The target was a hemerythrin from Comamonadaceae, and the starting design was a 119-residue nanobody. Structures and effects on binding were all computed rather than measured.

Target sequence: MSIEWNESYKIGQAEIDQQHQHLFALTRALLEETDETRMRSLIMLLYKHTREHFELEEHLMRQLNFPDLHAHVHDHSHLLGKLNAISKEMGQGVFNKPALEQLMGDWTLRHILQDDAALAAFMR

Starting nanobody: QVKLEESGGGLVQAGRSLRLSCAASEHTDPIRYMGWFRQAPGKERESVAVINVGSGITSYADSVKGRFTISRDNAKKTLYLQMNSLKPEDTAVYYCAAVTIGDKVEASWGQGTQVTVSS

Folding the sequences together gives this model.
């Protein structure tokens, strides 16, 4: 399944919406890339952007006393670990596209539709 | 949209207790989170306590841990905040909030109830 941004994924908080859009754009660019040097640059940028997004989310959850914070921190660490593993394989010349698609597609939609939406609702 | 009504605020001496209640109207969308927020004059609204309605897990602002307890009666659709050992710093308008999940995720807010703690 391709990773496609849809305007219906907007949750109404500008910084979070921009980060989500950028996450989709980087994932799609990486999946479509054929040059190994550009692939390595894109996966490093995807990791960086994902980490920065999680840092913002965790900060806001802490400020709002979200009861699920600890579970989210563990999920975020797990996802970043998987992304780092894909990056390591890419350094060895192997790009595991199905793993990236599954990781980003399923997690991103669940994350956007439930967790970030609830966070944004309390901020408005 | 869920309608929320707070009650139980008032004037109370420091060291005493109050219990706030928040009644939720009939609603079709499940409530995922409920919480208490407060706003003192000249300050930004801040989170006091939040509960995940499904799991029952709670979280509290550091300033109220050990003194305040959030709870919910699911049958009555009523949220409570038990406020013990009140301090003048707890003086604020207290708001109830709920997040529902349906076609979209929305927050609903009550009108607020004043809590004033005198020395």
């Amino acid at each position: 399944m391709s990773i496609e941004w849809n305007e219906s994924y907007k949750i109404g908080q500008a910084e979070i919406d921009q980060q989500h859009q950028h996450l989709f754009a980087l994932t799609r660019a990486l999946l479509e890339e054929t040059d190994e040097t550009r692939m390595r640059s894109l996966i490093m940028l995807l990791y960086k952007h994902t980490r920065e997004h999680f840092e913002l989310e965790e900060h806001l959850m802490r400020q709002l006393n979200f009861p699920d914070l600890h579970a989210h921190v563990h999920d975020h660490s797990h996802l970043l670990g998987k992304l780092n593993a894909i990056s390591k394989e890419m350094g060895q010349g192997v790009f595991n596209k199905p793993a990236l698609e599954q990781l980003m597609g399923d997690w991103t939609l669940r994350h956007i539709l439930q967790d970030d939406a609830a966070l944004a609702a309390f901020m408005r | 949209q869920v309608k929320l009504e707070e009650s139980g605020g008032g004037l109370v001496q420091a060291g005493r207790s109050l219990r706030l209640s928040c009644a939720a109207s009939e609603h079709t969308d499940p409530i995922r989170y409920m919480g208490w927020f407060r706003q003192a004059p000249g300050k930004e609204r801040e989170s006091v306590a939040v509960i995940n309605v499904g799991s029952g897990i709670t979280s509290y602002a550091d300033s109220v841990k050990g003194r305040f307890t959030i709870s919910r009666d699911n049958a009555k659709k009523t949220l409570y905040l038990q406020m013990n050992s009140l301090k003048p710093e707890d003086t604020a308008v207290y708001y109830c909030a709920a997040v529902t999940i349906g076609d979209k995720v929305e927050a609903s807010w009550g009108q607020g109830t004043q809590v004033t703690v005198s020395s």

Numbering runs sequentially along each chain, not by an antibody scheme. The nanobody sat across a target loop, N65 to D68, and a helix bearing A117, A118, A121 and F122. Its CDR2 lay along the loop, framework S47 hydrogen-bonded to target L64 and N65, and CDR3 covered the helix. Y33 in CDR1 spanned both elements, while binder F37, A97, V99 and W109 gathered around target F122.

## Candidate 1

I51->Y and V105->P were introduced together. In the binder, I51 had grazed target P67, and V105 had rested against target A117 and A118. The variant was annotated as affinity-lowering in the prediction, and the starting design remained the parent sequence. Y51 still only grazed P67, while P105 touched Q114 and A117 but no longer A118. That lost packing may have mattered, though neither mutation was isolated.

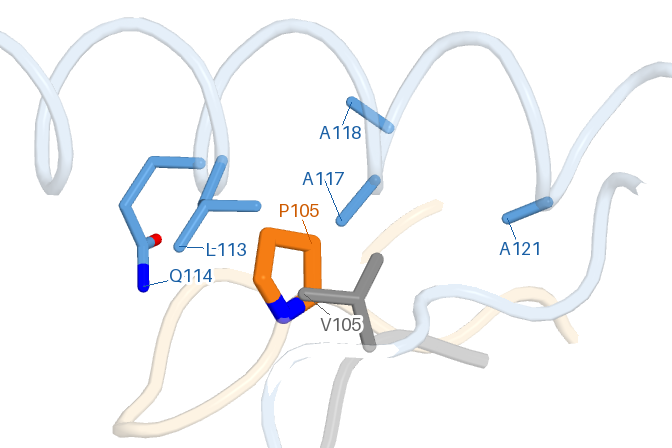
V105->P near target Q114, A117 and A118, with the old side chain gray, the new one orange and target residues blue. Only one of the repeated predictions is pictured each time, with dashes for its possible hydrogen bonds; a bond that most other predictions lack is treated as absent in the text.

## Candidate 2

R32->D changed a CDR1 residue that brushed target Q114, and V50->L enlarged a CDR2 residue lying against target N65 and P67. The pair was evaluated for binding, and the computed call was strongly unfavorable. No reliable pose emerged, so crowding by leucine and the charge reversal were both only possible causes.

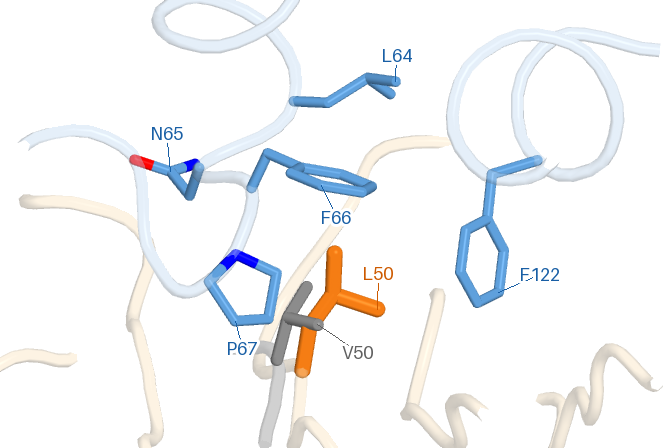
V50->L near target N65, P67 and F122.

## Candidate 3

A107->G removed a CDR3 methyl group that had pressed on target A121. After this mutation, the binder was predicted to bind more tightly, and it became the parent sequence. G107 hardly reached A121, but binder V50 gained contact with target F122. The smaller, more flexible residue may have let the nanobody settle closer around that ring.

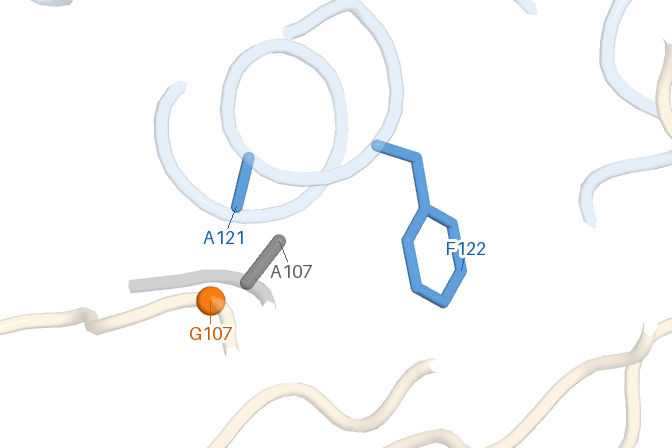
A107->G beside target A121 and F122.

## Candidate 4

Y33->L was combined with S59->R. Binder Y33 had contacted target F66, P67, D68, A118 and F122 and hydrogen-bonded to D68. Binder S59 had lain against target N65 and P67, hydrogen-bonding to the N65 backbone. The variant was annotated as sharply lowering predicted affinity, and it had no dependable pose. Leucine lacks tyrosine's reach and hydroxyl, and arginine is far bulkier than serine, so either could have contributed.

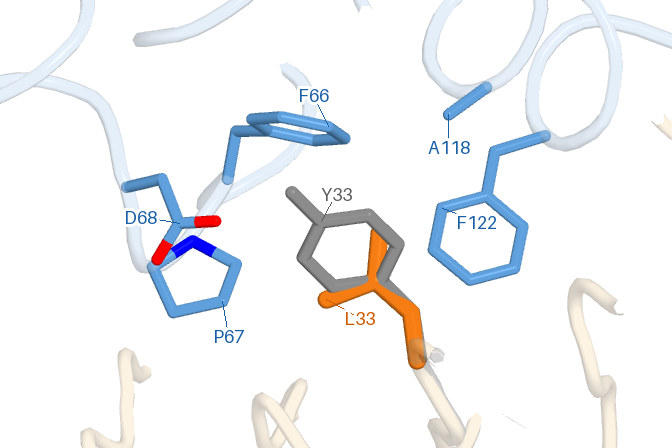
Y33->L overlaid on the earlier pose, near target F66, P67, D68, A118 and F122.

## Candidate 5

K104->R altered a CDR3 residue with no persistent target contact, and G107->A restored alanine where glycine had skimmed target A121. The computed call on binding was unfavorable, so G107 stayed. R104 made no lasting contact either, while A107 again pressed on A121. This agreed with the earlier preference for glycine, although an effect of R104 could not be excluded.

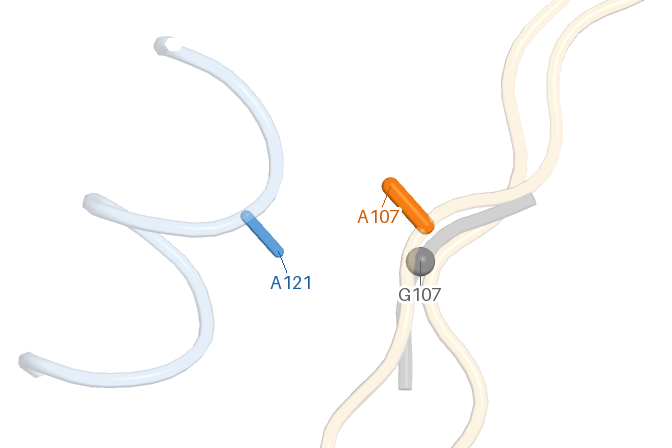
G107->A beside target A121.

## Candidate 6

V50->Y and V105->R replaced two binder valines, the first touching target N65, P67 and F122, the second target A117 and A118. After these mutations, the binder was expected to bind far more loosely. It could not be placed with confidence. Both replacements were much larger than valine and may have overfilled close-fitting sites.

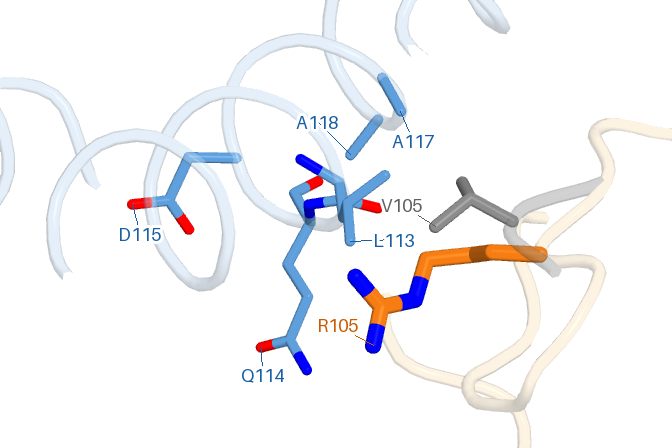
V105->R overlaid on the earlier pose, near target Q114, D115, A117 and A118.

## Candidate 7

Y33->F kept the binder ring that bridged the target's loop and helix but removed the hydroxyl, its likely link to target D68. The variant was annotated as strongly affinity-lowering in the model, with no trustworthy pose. Since only the hydroxyl differed, the hydrogen bond to the D68 carboxylate was probably central to holding the nanobody in place.

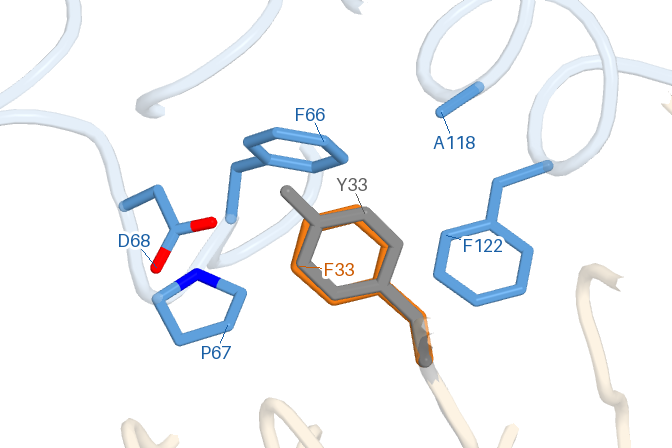
Y33->F overlaid on the earlier pose, near target F66, D68 and F122.

## Candidate 8

Y33->T put a short, hydroxyl-bearing side chain in place of the binder ring that reached target D68 and F122. Its effect on binding was evaluated, and the predicted call was strongly unfavorable. The pose was unresolved. Threonine presumably held its hydroxyl too far from D68, and it also gave up the ring's packing.

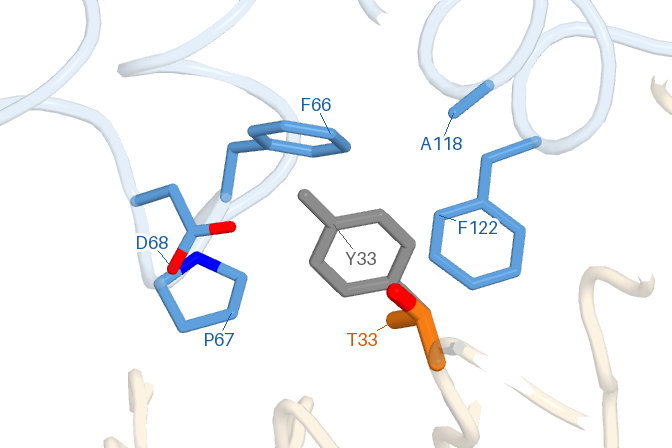
Y33->T overlaid on the earlier pose, near target P67, D68 and F122.

## Candidate 9

G35->L added bulk at a CDR1 position without a consistent target contact, and I51->S shrank the binder residue grazing target P67. After both mutations, modelled binding was much looser, and no clear pose was found. The old contacts explained little. Position 51 usually faces a nanobody's core, so serine may have loosened the fold, or L35 may have crowded its neighbors.

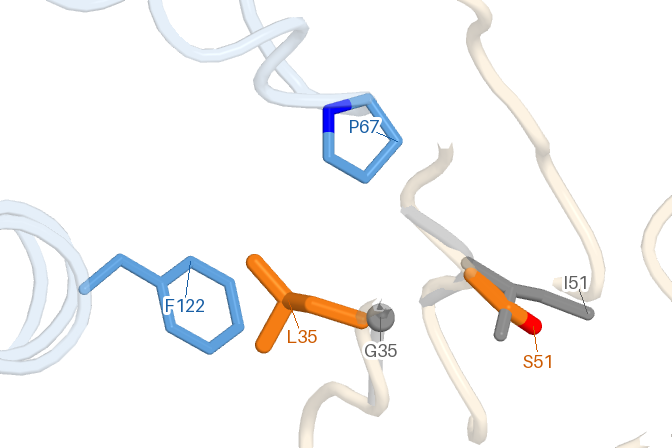
G35->L and I51->S overlaid on the earlier pose, near target P67 and F122.

## Candidate 10

I51->P changed the same CDR2 residue, at the fringe of target P67, on its own. The variant was annotated with a large predicted loss of affinity and had no convincing pose. Proline lacks a backbone NH and suits strands poorly. Along with the tyrosine and serine candidates, this suggested that I51 mainly supported the shape of CDR2.

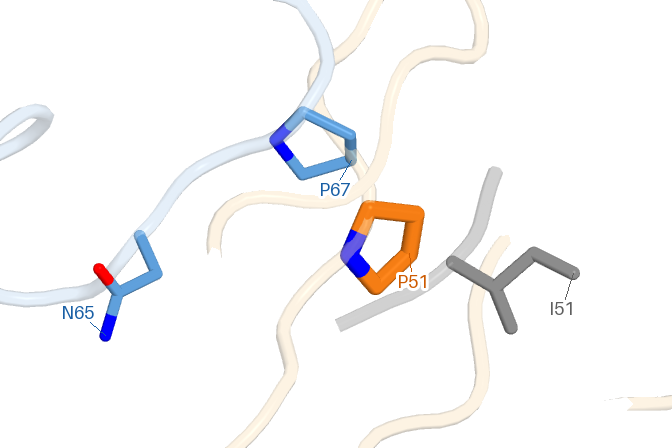
I51->P overlaid on the earlier pose, near target N65 and P67.

## Candidate 11

V99->W and V105->W both fell in CDR3, where V99 had met target A118 and F122, and V105 target A117 and A118. The computed verdict on binding was strongly unfavorable. No pose was well supported. The target's alanines let the valines come close to the helix, probably leaving too little room for two indole rings.

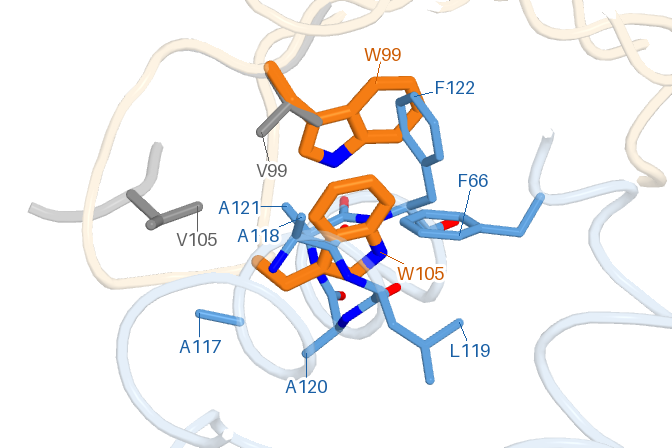
V99->W and V105->W overlaid on the earlier pose, near target A117, A118, A121 and F122.

## Candidate 12

Y33->N replaced the binder's bridge between target D68 and F122, and I57->L reshaped a CDR2 side chain resting on target P67. After these mutations, the binder was predicted to bind far more weakly, and its position was uncertain. Asparagine can donate hydrogen bonds but was probably too short to stand in for tyrosine. The share due to L57 was unknown.

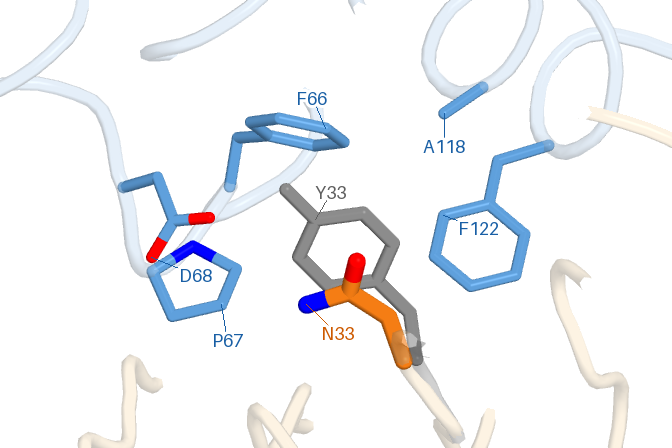
Y33->N overlaid on the earlier pose, near target P67, D68 and F122.

## Candidate 13

R32->K and N52->K were made together. Binder R32 had brushed target Q114, and N52 in CDR2 had hydrogen-bonded to target D68. The variant was annotated as affinity-enhancing in the prediction and became the parent sequence, retaining G107. K32 had no regular target contact, while K52 lay against D68 and formed a salt bridge with it. Pairing a positive charge with that carboxylate was the likeliest explanation, though the mutations were not tested separately.

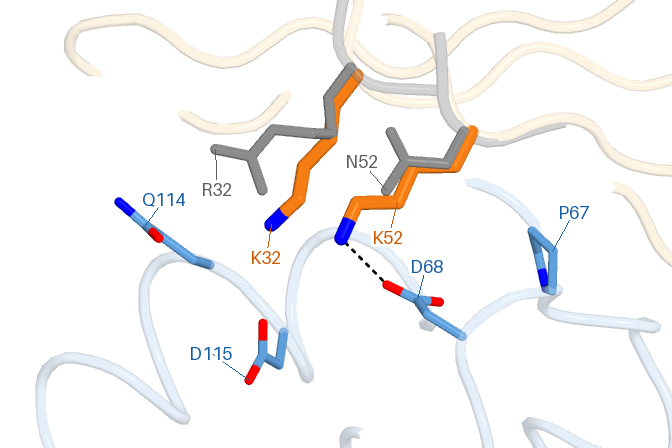
N52->K and R32->K near target P67, D68, Q114 and D115.

## Candidate 14

V50->E placed an acid where the binder's valine had nestled against target N65, P67 and F122. It was evaluated alone, and the computed call on binding was strongly unfavorable. No credible pose resulted. Burying a charge beside proline and phenylalanine is costly, and glutamate, like the leucine and tyrosine tried earlier, may also have been too long.

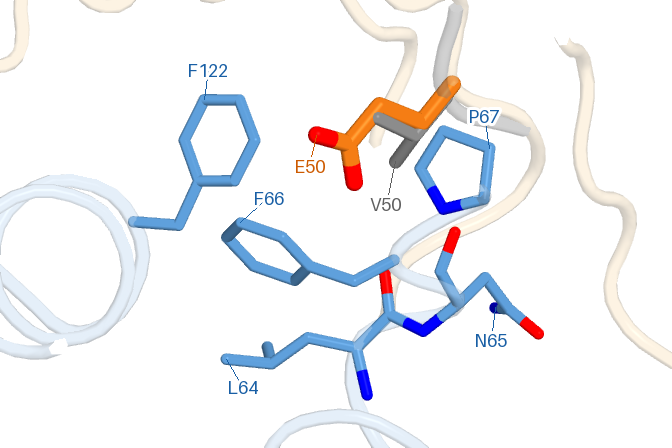
V50->E overlaid on the earlier pose, near target N65, P67 and F122.

## Candidate 15

G35->N in CDR1 was paired with I101->R in CDR3. The old residues had lightly touched target F122 and Q114, respectively. After the two mutations, the binder was expected to bind much more loosely. It adopted a different pose, with N35 hydrogen-bonding to target N96 and contacting P98, and R101 making no stable contact. As with leucine earlier, a side chain at position 35 may have obstructed the original fit, but neither candidate isolated it.

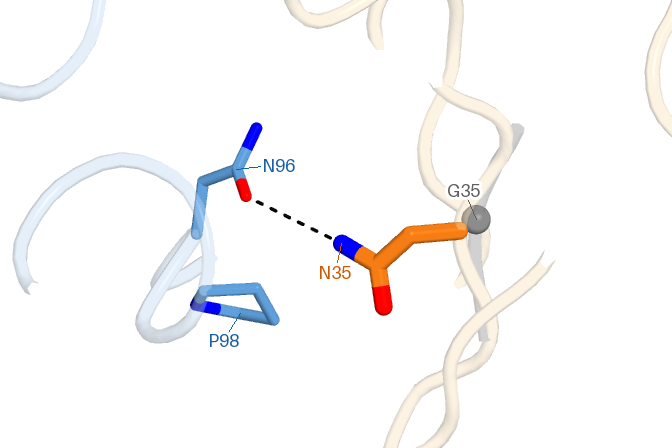
G35->N near target N96 and P98, with the old binder overlaid on the new pose.

## Candidate 16

Y33->D replaced the binder's hydrogen-bond donor to target D68, and S59->L enlarged a binder residue lying on target N65 and P67. The variant was annotated as greatly lowering modelled affinity, and no pose could be trusted. Like every other replacement at position 33, aspartate lacked a hydroxyl at the end of a ring, and it could also repel D68. The effect of L59 could not be separated.

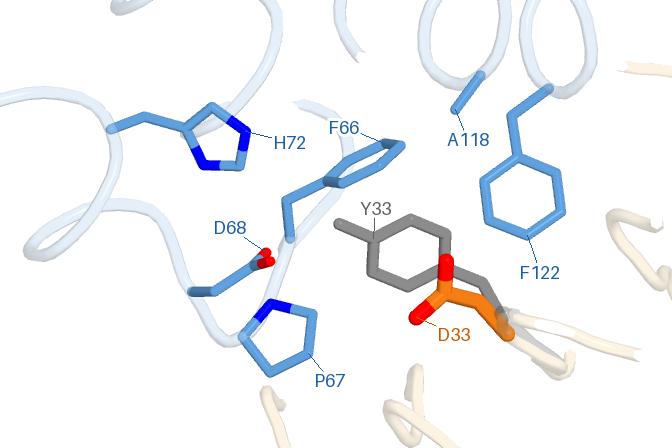
Y33->D overlaid on the earlier pose, near target D68, H72 and F122.

## Candidate 17

V99->L and E106->D both altered CDR3. V99 now contacted target A118, A121 and F122, whereas E106 only skimmed A121. The predicted call on binding was strongly unfavorable, and the parent sequence was kept. L99 retained A118 and F122 but lost A121, and D106 had no sustained contact. Valine may have fitted the helix better, although these modest changes did not fully explain so large a drop.

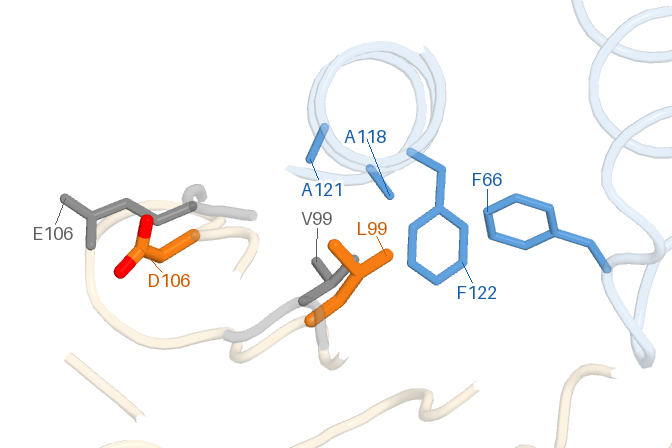
V99->L and E106->D near target F66, A118, A121 and F122.

## The final design and its target

The best design was candidate 13, carrying R32->K, N52->K and A107->G. It was predicted to bind far better than the starting design, with moderate confidence in the interface.

Final nanobody: QVKLEESGGGLVQAGRSLRLSCAASEHTDPIKYMGWFRQAPGKERESVAVIKVGSGITSYADSVKGRFTISRDNAKKTLYLQMNSLKPEDTAVYYCAAVTIGDKVEGSWGQGTQVTVSS

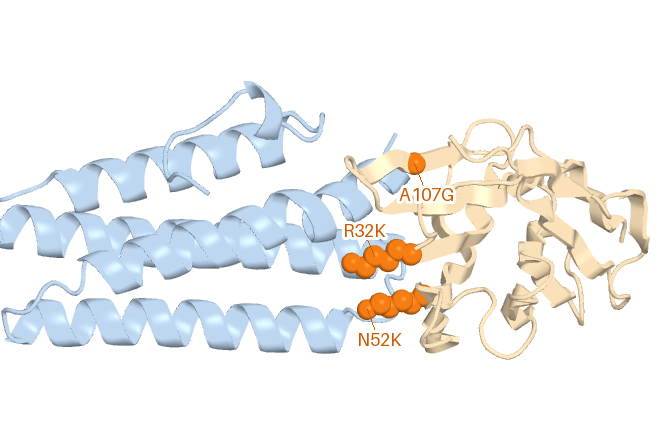
The whole final complex, with the target pale blue, the binder pale orange and side chains that differ from the start as orange spheres.

The predictions favored a binder that gripped target D68 and enclosed target F122. Tyrosine at binder position 33 reached both, and even phenylalanine could not replace it. Lysine at 52, introduced alongside K32, added a salt bridge to D68. Binder F37, V50, A97, V99 and W109 formed the nonpolar surround for F122, though F37, A97 and W109 were never varied. Along the target loop, binder S47, also unvaried, supplied hydrogen bonds, while I57 and S59 lay against P67.

Facing the target's alanine-rich helix, the models favored compact residues: valine at 99 and 105, and glycine at 107. They argued against replacing Y33, putting an acid at 50 or a proline at 51, and, on evidence from paired mutations, adding bulk at 35, 50, 59, 99 or 105.